# Designing a minibinder against an archaeal glutaredoxin

How can a small helical protein grip a surface made of flexible methionines, other hydrophobic side chains and exposed loop backbone? Nonpolar groups favor burial, but any backbone amide or carbonyl buried with them needs a hydrogen-bond partner. That is the problem at this site on a glutaredoxin from unclassified Candidatus Methanoperedenaceae.

Target sequence: MVSVKLYSAQSCPFCAMARNFFKGAGVEFEDIDMSKDPDAAEEMVRKSGKMLIPQIEIGDTIIVGFDEEAIKRELGIDV

Starting binder, 76 residues: QSEEEKLRIGYEVAARIVERKREEDGYKDPLAAIFAGQSEVFNELRSLLPLSEDETFDLIDKALAMVVEEYKRQNQ

Computed backbone of the complex, before any changes:
Amino acid sequence: MVSVKLYSAQSCPFCAMARNFFKGAGVEFEDIDMSKDPDAAEEMVRKSGKMLIPQIEIGDTIIVGFDEEAIKRELGIDV
Amino acid sequence: QSEEEKLRIGYEVAARIVERKREEDGYKDPLAAIFAGQSEVFNELRSLLPLSEDETFDLIDKALAMVVEEYKRQNQ
Repeated sequence: MVSVKLYSAQSCPFCAMARNFFKGAGVEFEDIDMSKDPDAAEEMVRKSGKMLIPQIEIGDTIIVGFDEEAIKRELGIDV
Repeated sequence: QSEEEKLRIGYEVAARIVERKREEDGYKDPLAAIFAGQSEVFNELRSLLPLSEDETFDLIDKALAMVVEEYKRQNQ
């Protein structure tokens, strides 16, 4: 199974949309709350070069923002 | 507005909202406050400047990076 990580925060509407999308699609994911984990936040910025959230890491690909079509493409799903 | 003026406005808005998150909402860590405040920064910048959605995201990314660098400088 390809790994899925959601870099998120609790007060983030687009992050909530991403969570709902993954749950509705039956996709297992690691929900990383960067408002509680500064080290994860620094790692995300190091990997992507972007401060924006959410960011979604699928395998070796990082999608910045909740781009449902890009996520579907990377996961090979049609939801 | 010039690119310099847009960046100044972006930084001022981002810095103010982040500081409010730290003071009022209890986000002690600057990065935590930054991530908790992004949607408010987005909404305010879209109201102040005639920016497309993509232009607004680009400005926020730059403005938040400046806020991070300032907090790092203050904590040296």

All structures and binding effects here come from computation, not measurement. Each variant is built on and compared with the template, the best design so far. Target residues are always labelled as such; all others belong to the binder.

## A65N

A65, in helix 3, only grazes target M51. Would A65N hurt how the binder sticks?

Prediction: No, it should help. N65 packs against target M51, and I34 now does too. A modestly longer, polar side chain may complete the rim around the methionine while remaining comfortable in water. This variant becomes the template.

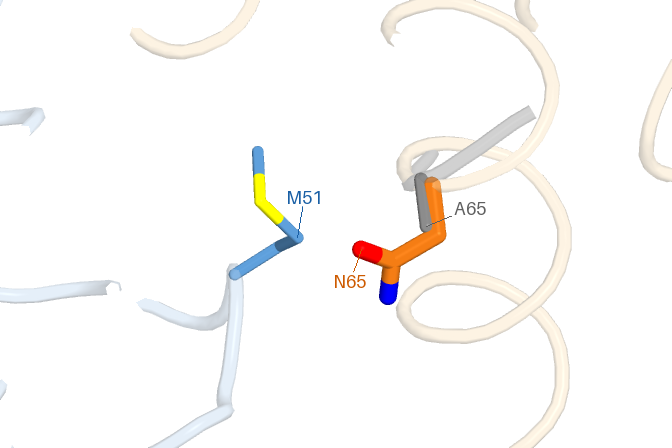
A65N beside target M51, with the old side chain gray, the new one orange and target residues blue. Dashes in these pictures mark polar contacts in a single prediction; the description keeps to bonds found in a majority of the models.

## D29L, L31I and Q38H

Loop residue D29 rests on target P38. In helix 2, L31 contacts target A41 and E42, while Q38 touches target L52 and hydrogen-bonds to the backbone of target M51 and I53. Would D29L, L31I and Q38H be worth keeping?

Prediction: No, binding declines. L29 and I31 keep the old contacts, and I31 adds target P38. H38 retains the bond to target M51 but merely packs on target I53, and I60 loses target L52. The missing backbone bond is a plausible cost, though the mutations are not tested separately.

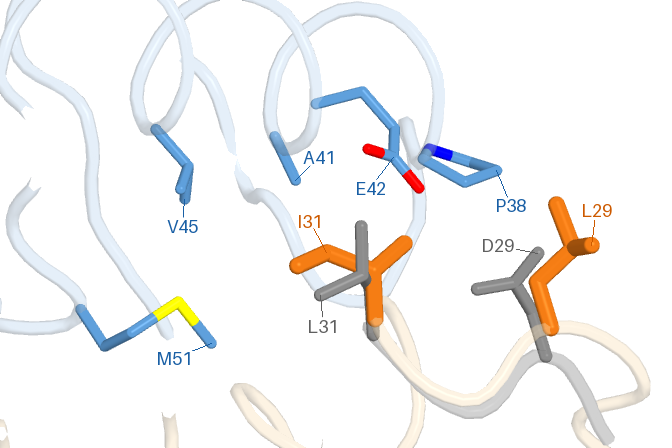
L31I and D29L with target P38, A41, E42, V45 and M51.

## L31R and Q38N

L31 lies against target A41 and E42, and Q38 bonds to the backbone of target M51 and I53. Do L31R and Q38N leave affinity intact?

Prediction: No, affinity drops sharply. The binder has no reliable placement, so new contacts cannot be read. Asparagine may be too short to reach the backbone, or arginine may fit poorly where leucine packs.

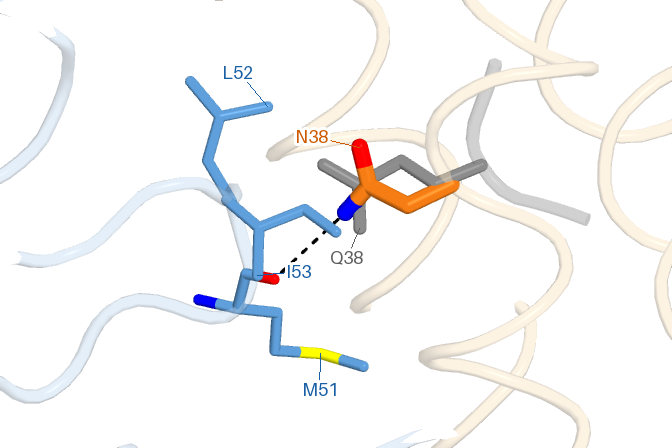
Q38N near target M51, L52 and I53.

## E24K

E24, in helix 1, has no lasting contact with the target. How does E24K rate as a modification?

Prediction: Neutral, most likely. K24 makes no lasting contact either, which probably explains why reversing the charge matters so little. The template keeps E24.

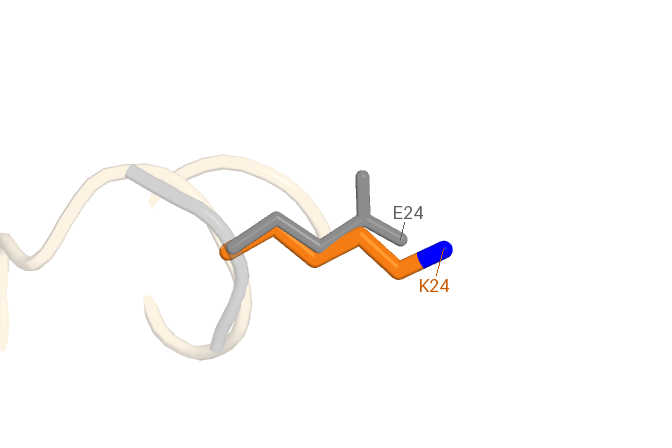
E24K, with no target residue close enough to draw.

## F35A

F35, in helix 2, sits among target M34, A41, M44, M51 and I53. Would F35A hurt binding?

Prediction: Yes, it is expected to hurt badly. No dependable complex emerges. Removing the ring presumably leaves this hydrophobic pocket empty and the binder without an anchor.

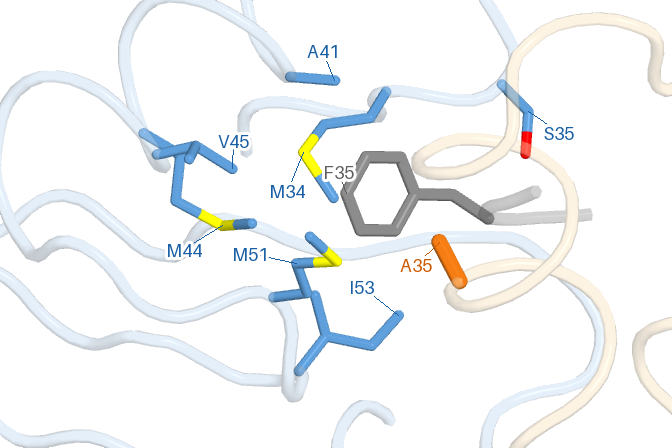
F35A amid target M34, S35, A41, M44, V45, M51 and I53.

## A32Q, E53F and N65I

A32, in helix 2, contacts target S35. In helix 3, E53 brushes target F14 and N65 packs against target M51. If A32Q, E53F and N65I were adopted, would they be worth keeping?

Prediction: No, binding declines steeply. The docking becomes uncertain, leaving no contacts to explain the loss. Glutamine could crowd position 32, or branched isoleucine could fit poorly at 65.

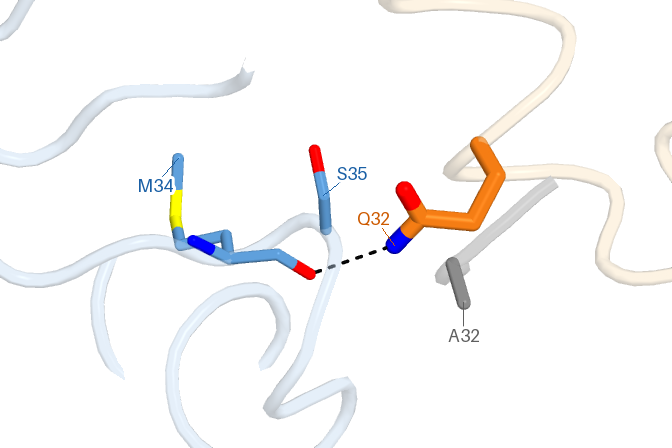
A32Q beside target M34 and S35.

## D29M and L64I

D29 touches target P38, and L64, in helix 3, touches target M51. Does affinity survive D29M and L64I intact?

Prediction: No, affinity drops. With the binder's position unresolved, the cause is open. Isoleucine branches closer to the backbone than leucine, and methionine gives up a charge that may suit the loop; either could matter.

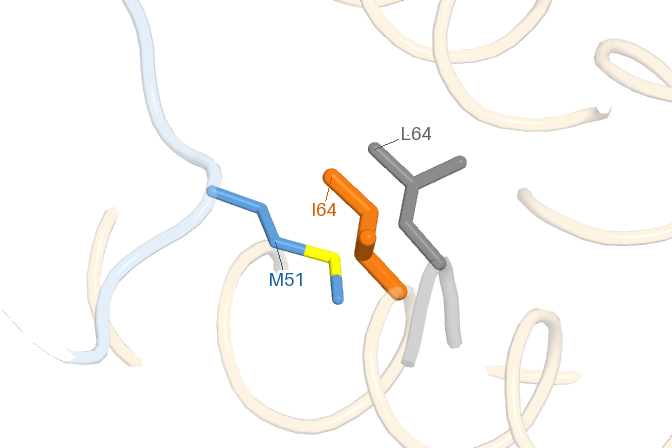
L64I next to target M51.

## I60A and V68K

Along helix 3, I60 meets target L52 and V68 meets target M51. How do I60A and V68K rate?

Prediction: Very harmful, most likely. No convincing binding arrangement is found. One mutation shrinks a hydrophobic contact and the other puts a charge beside a methionine, so both may weaken the hold on this target loop.

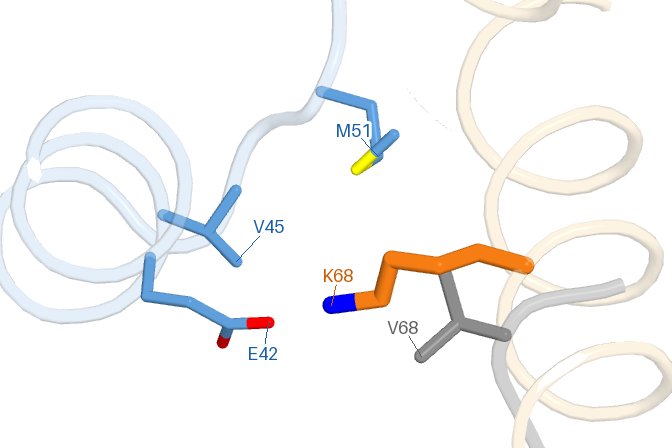
V68K near target E42, V45 and M51.

## A32P and L64Q

A32 lies against target S35, and L64 against target M51. Would A32P and L64Q hurt how the binder sticks?

Prediction: No, they should help a great deal. P32 contacts both target S35 and P38. Q64 still packs on target M51 and also hydrogen-bonds to its backbone, while Q38 gives up its own bond there. L31 gains target M51, and F35 gains target L52.

Proline is often well tolerated near the start of a helix and may stiffen it, while glutamine combines packing with a polar tip. The credit cannot be divided, and both enter the template.

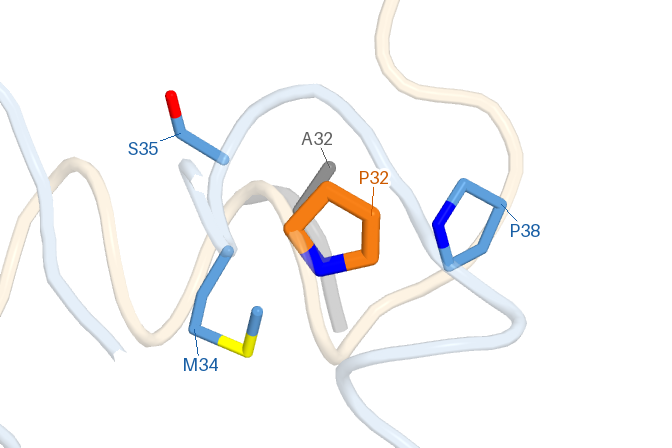
A32P with target M34, S35 and P38.

## Q38K and V68Y

Q38 now touches target L52 and bonds to the backbone of target I53; V68 contacts target M51. Would Q38K and V68Y be worth adopting?

Prediction: No, binding falls off severely. K38 bonds to the backbone of target M51 instead, and Y68 and L31 reach target V45. However, F35 and F57 lose target L52, and S39 loses its bond to the backbone of target S11. Lysine cannot both donate and accept hydrogen bonds as glutamine can, and the bulky tyrosine may shift the binder.

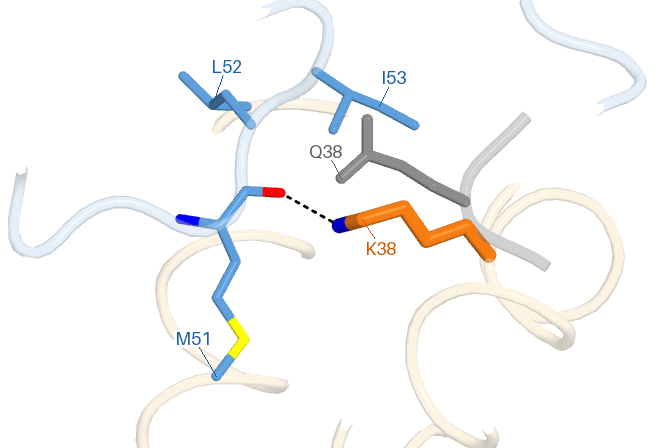
Q38K alongside target M51, L52 and I53.

## L31E and D61S

L31 contacts target A41, E42 and M51. D61, in helix 3, forms a salt bridge with target K50, touches target L52 and bonds to the backbone of target M51. Do L31E and D61S leave affinity intact?

Prediction: No, affinity drops greatly. E31 keeps only target A41, S61 keeps only the backbone bond, and Y27 leaves target S35. Gains at target F14 and I53 do not compensate. Likely costs are the lost salt bridge and a negative charge placed near target E42.

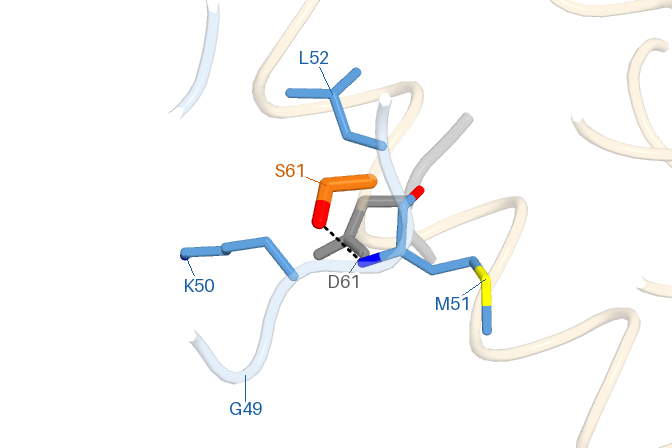
D61S beside target G49, K50, M51 and L52.

## I34R

I34, in helix 2, makes only light contact with target M51 in this template. How does I34R rate?

Prediction: Highly harmful, most likely. The complex can no longer be modelled with confidence. So light a contact hardly explains the loss; arginine may crowd the methionine or disturb the binder's own packing.

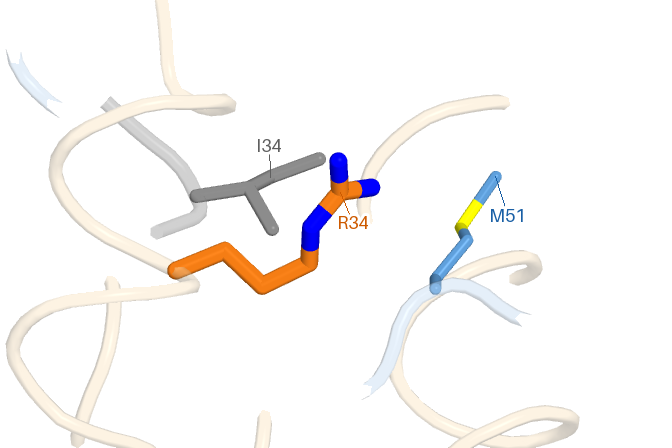
I34R near target M51.

## S39H, R46M and E53Q

In helix 2, S39 bonds to the backbone of target S11, and R46 has no stable target partner. E53 skims target F14. Would S39H, R46M and E53Q hurt binding?

Prediction: No, they should help. H39 preserves the backbone bond and adds packing on target S11 and P13, while F42 comes against target F14. M46 stays clear of the target, and Q53 still only skims it. The contacts suggest that histidine is useful here, though it is never tested alone. All three mutations join the template.

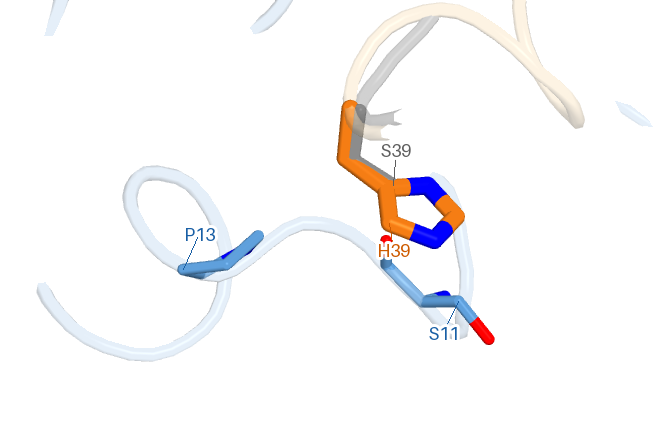
S39H with target S11 and P13.

## D29P, A36E and F42L

D29 rests on target P38. In helix 2, A36 grazes target S35 and F42 packs against target F14. If D29P, A36E and F42L were adopted, would they be worth keeping?

Prediction: No, binding declines. E36 hydrogen-bonds to target S35, and L31, Q38 and Q53 pick up contacts. But P29 loses steady contact with the target, and L42 scarcely reaches target F14. The lost packing at these two edges may outweigh the gains.

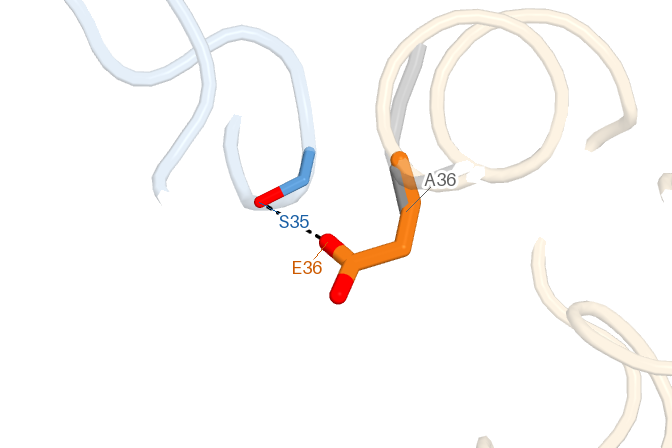
A36E next to target S35.

## F35H

F35 now contacts target M34, A41, M44, V45, M51, L52 and I53. Does F35H leave affinity intact?

Prediction: No, affinity plunges. H35 bonds to the backbone of target M51 but packs only on target I53. P32 loses its contacts, and D61 its backbone bond. Although aromatic, histidine is probably too small and polar for this pocket.

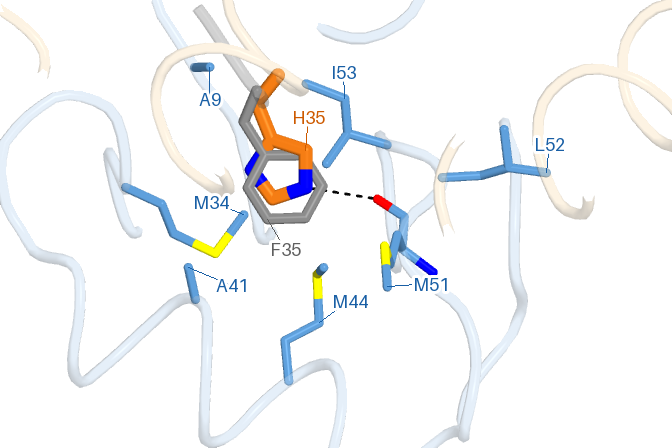
F35H among target A9, M34, A41, M44, M51, L52 and I53.

## F35L

The template's F35 fills the pocket lined by target M34, A41, M44, V45, M51, L52 and I53. How does F35L rate?

Prediction: Very harmful, most likely. L35 reaches only target M34, M44 and I53, although L31 gains target V45. Taken with alanine and histidine, this suggests that the pocket needs a side chain both large and nonpolar.

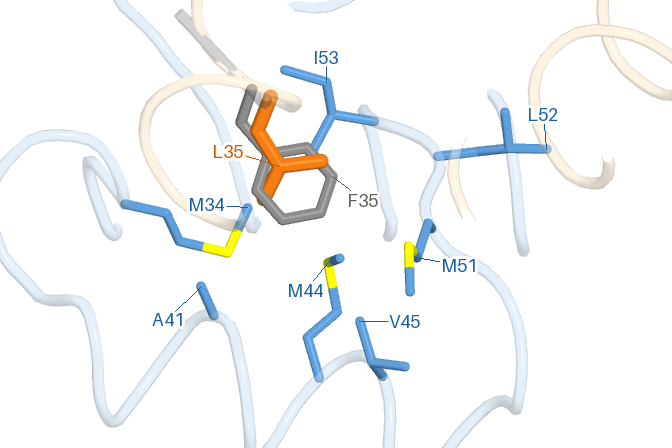
F35L surrounded by target M34, A41, M44, V45, M51, L52 and I53.

## A36T and F57Y

A36 lightly touches target S35, while F57, in helix 3, spans target F14 and L52. Would A36T and F57Y hurt binding?

Prediction: Yes, they are expected to hurt. T36 only brushes target A9, Q10 and S35, and Y57 keeps target L52 alone. Q38 regains its bond to the backbone of target M51, but H39 loses target S11 and F42 loses target F14. The added hydroxyl or the branched threonine may push this edge apart.

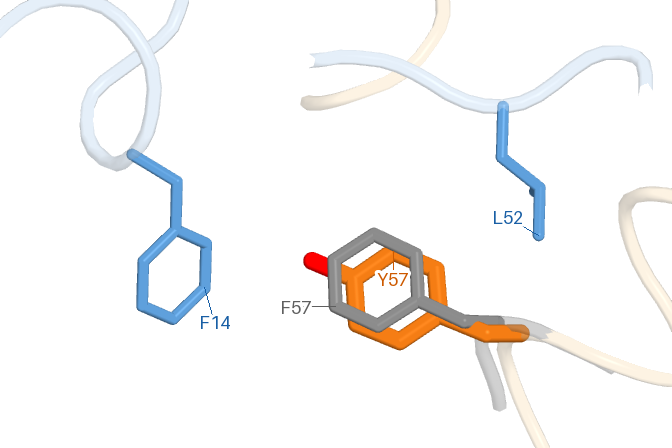
F57Y with target F14 and L52.

## Q53F

Q53 makes glancing contact with target F14. Would Q53F be worth keeping?

Prediction: Not especially; binding barely changes. F53 does pack against target F14, but the contact may be too peripheral to count. This also hints that E53F is not the main problem in its earlier combination with A32Q and N65I. The template keeps Q53.

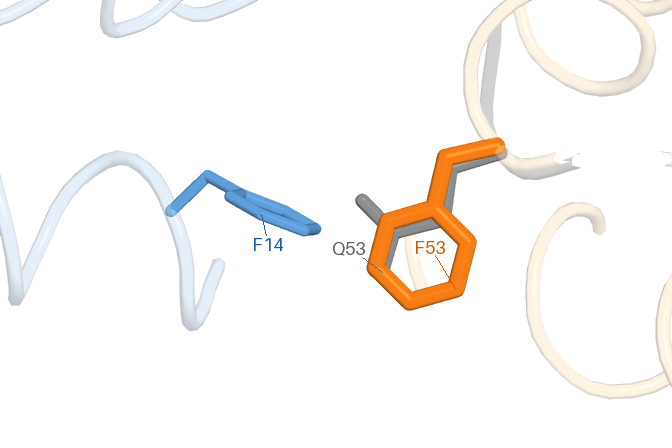
Q53F beside target F14.

## P32F, I60L and D61L

P32 contacts target S35 and P38, and I60 contacts target L52. D61 pairs with target K50 and bonds to the backbone of target M51. Do P32F, I60L and D61L leave affinity intact?

Prediction: No, affinity drops heavily. No trustworthy docking remains, so the cause is uncertain. Leucine at 61 can form neither the salt bridge nor the hydrogen bond, and phenylalanine may be too bulky at 32.

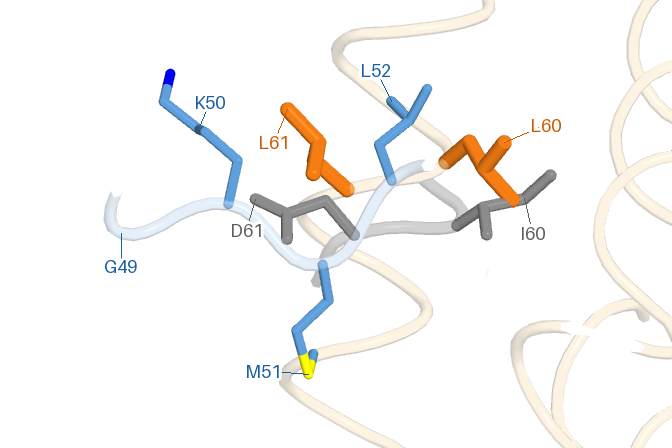
D61L and I60L near target G49, K50, M51 and L52.

## What this target wants from a binder

The best design carries A32P, S39H, R46M, E53Q, L64Q and A65N. It is predicted to bind far better than the starting binder, and its interface is modelled with confidence.

Final sequence: QSEEEKLRIGYEVAARIVERKREEDGYKDPLPAIFAGQHEVFNELMSLLPLSQDETFDLIDKAQNMVVEEYKRQNQ

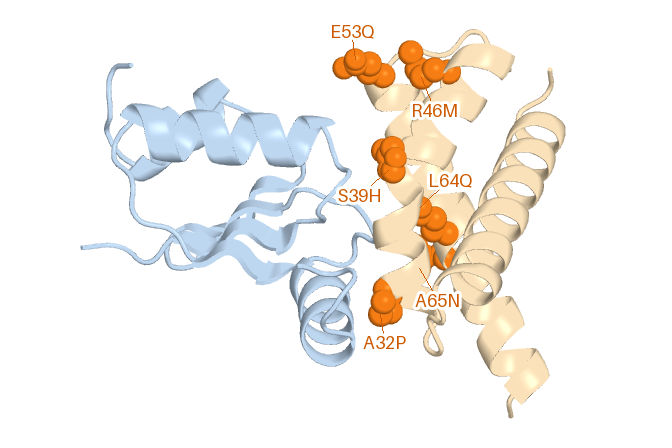
The final complex, with the target pale blue, the binder pale orange and side chains that differ from the start as orange spheres.

Above all, the predictions favor phenylalanine at 35, filling the pocket around target M34, M44 and I53. They also favor enclosing target M51 with nonpolar L31, I34 and V68 and polar Q64 and N65, and covering target L52 with F57 and I60.

The target's loops call for well-placed polar partners: Q38 for the backbone of target I53, Q64 and D61 for that of target M51, and H39 for that of target S11. D61 also supplies the negative charge for target K50. At the edges, the favored design puts compact P32 against target S35 and P38, keeps D29 beside target P38, and lays F42 on target F14. Positions 24 and 53 appear tolerant.

The clearest things to avoid are a smaller or more polar residue at 35 and arginine at 34. With less certainty, because these mutations come in combinations, the predictions disfavor charge at 31 or 68, bulk at 32, and replacing Q38 or D61.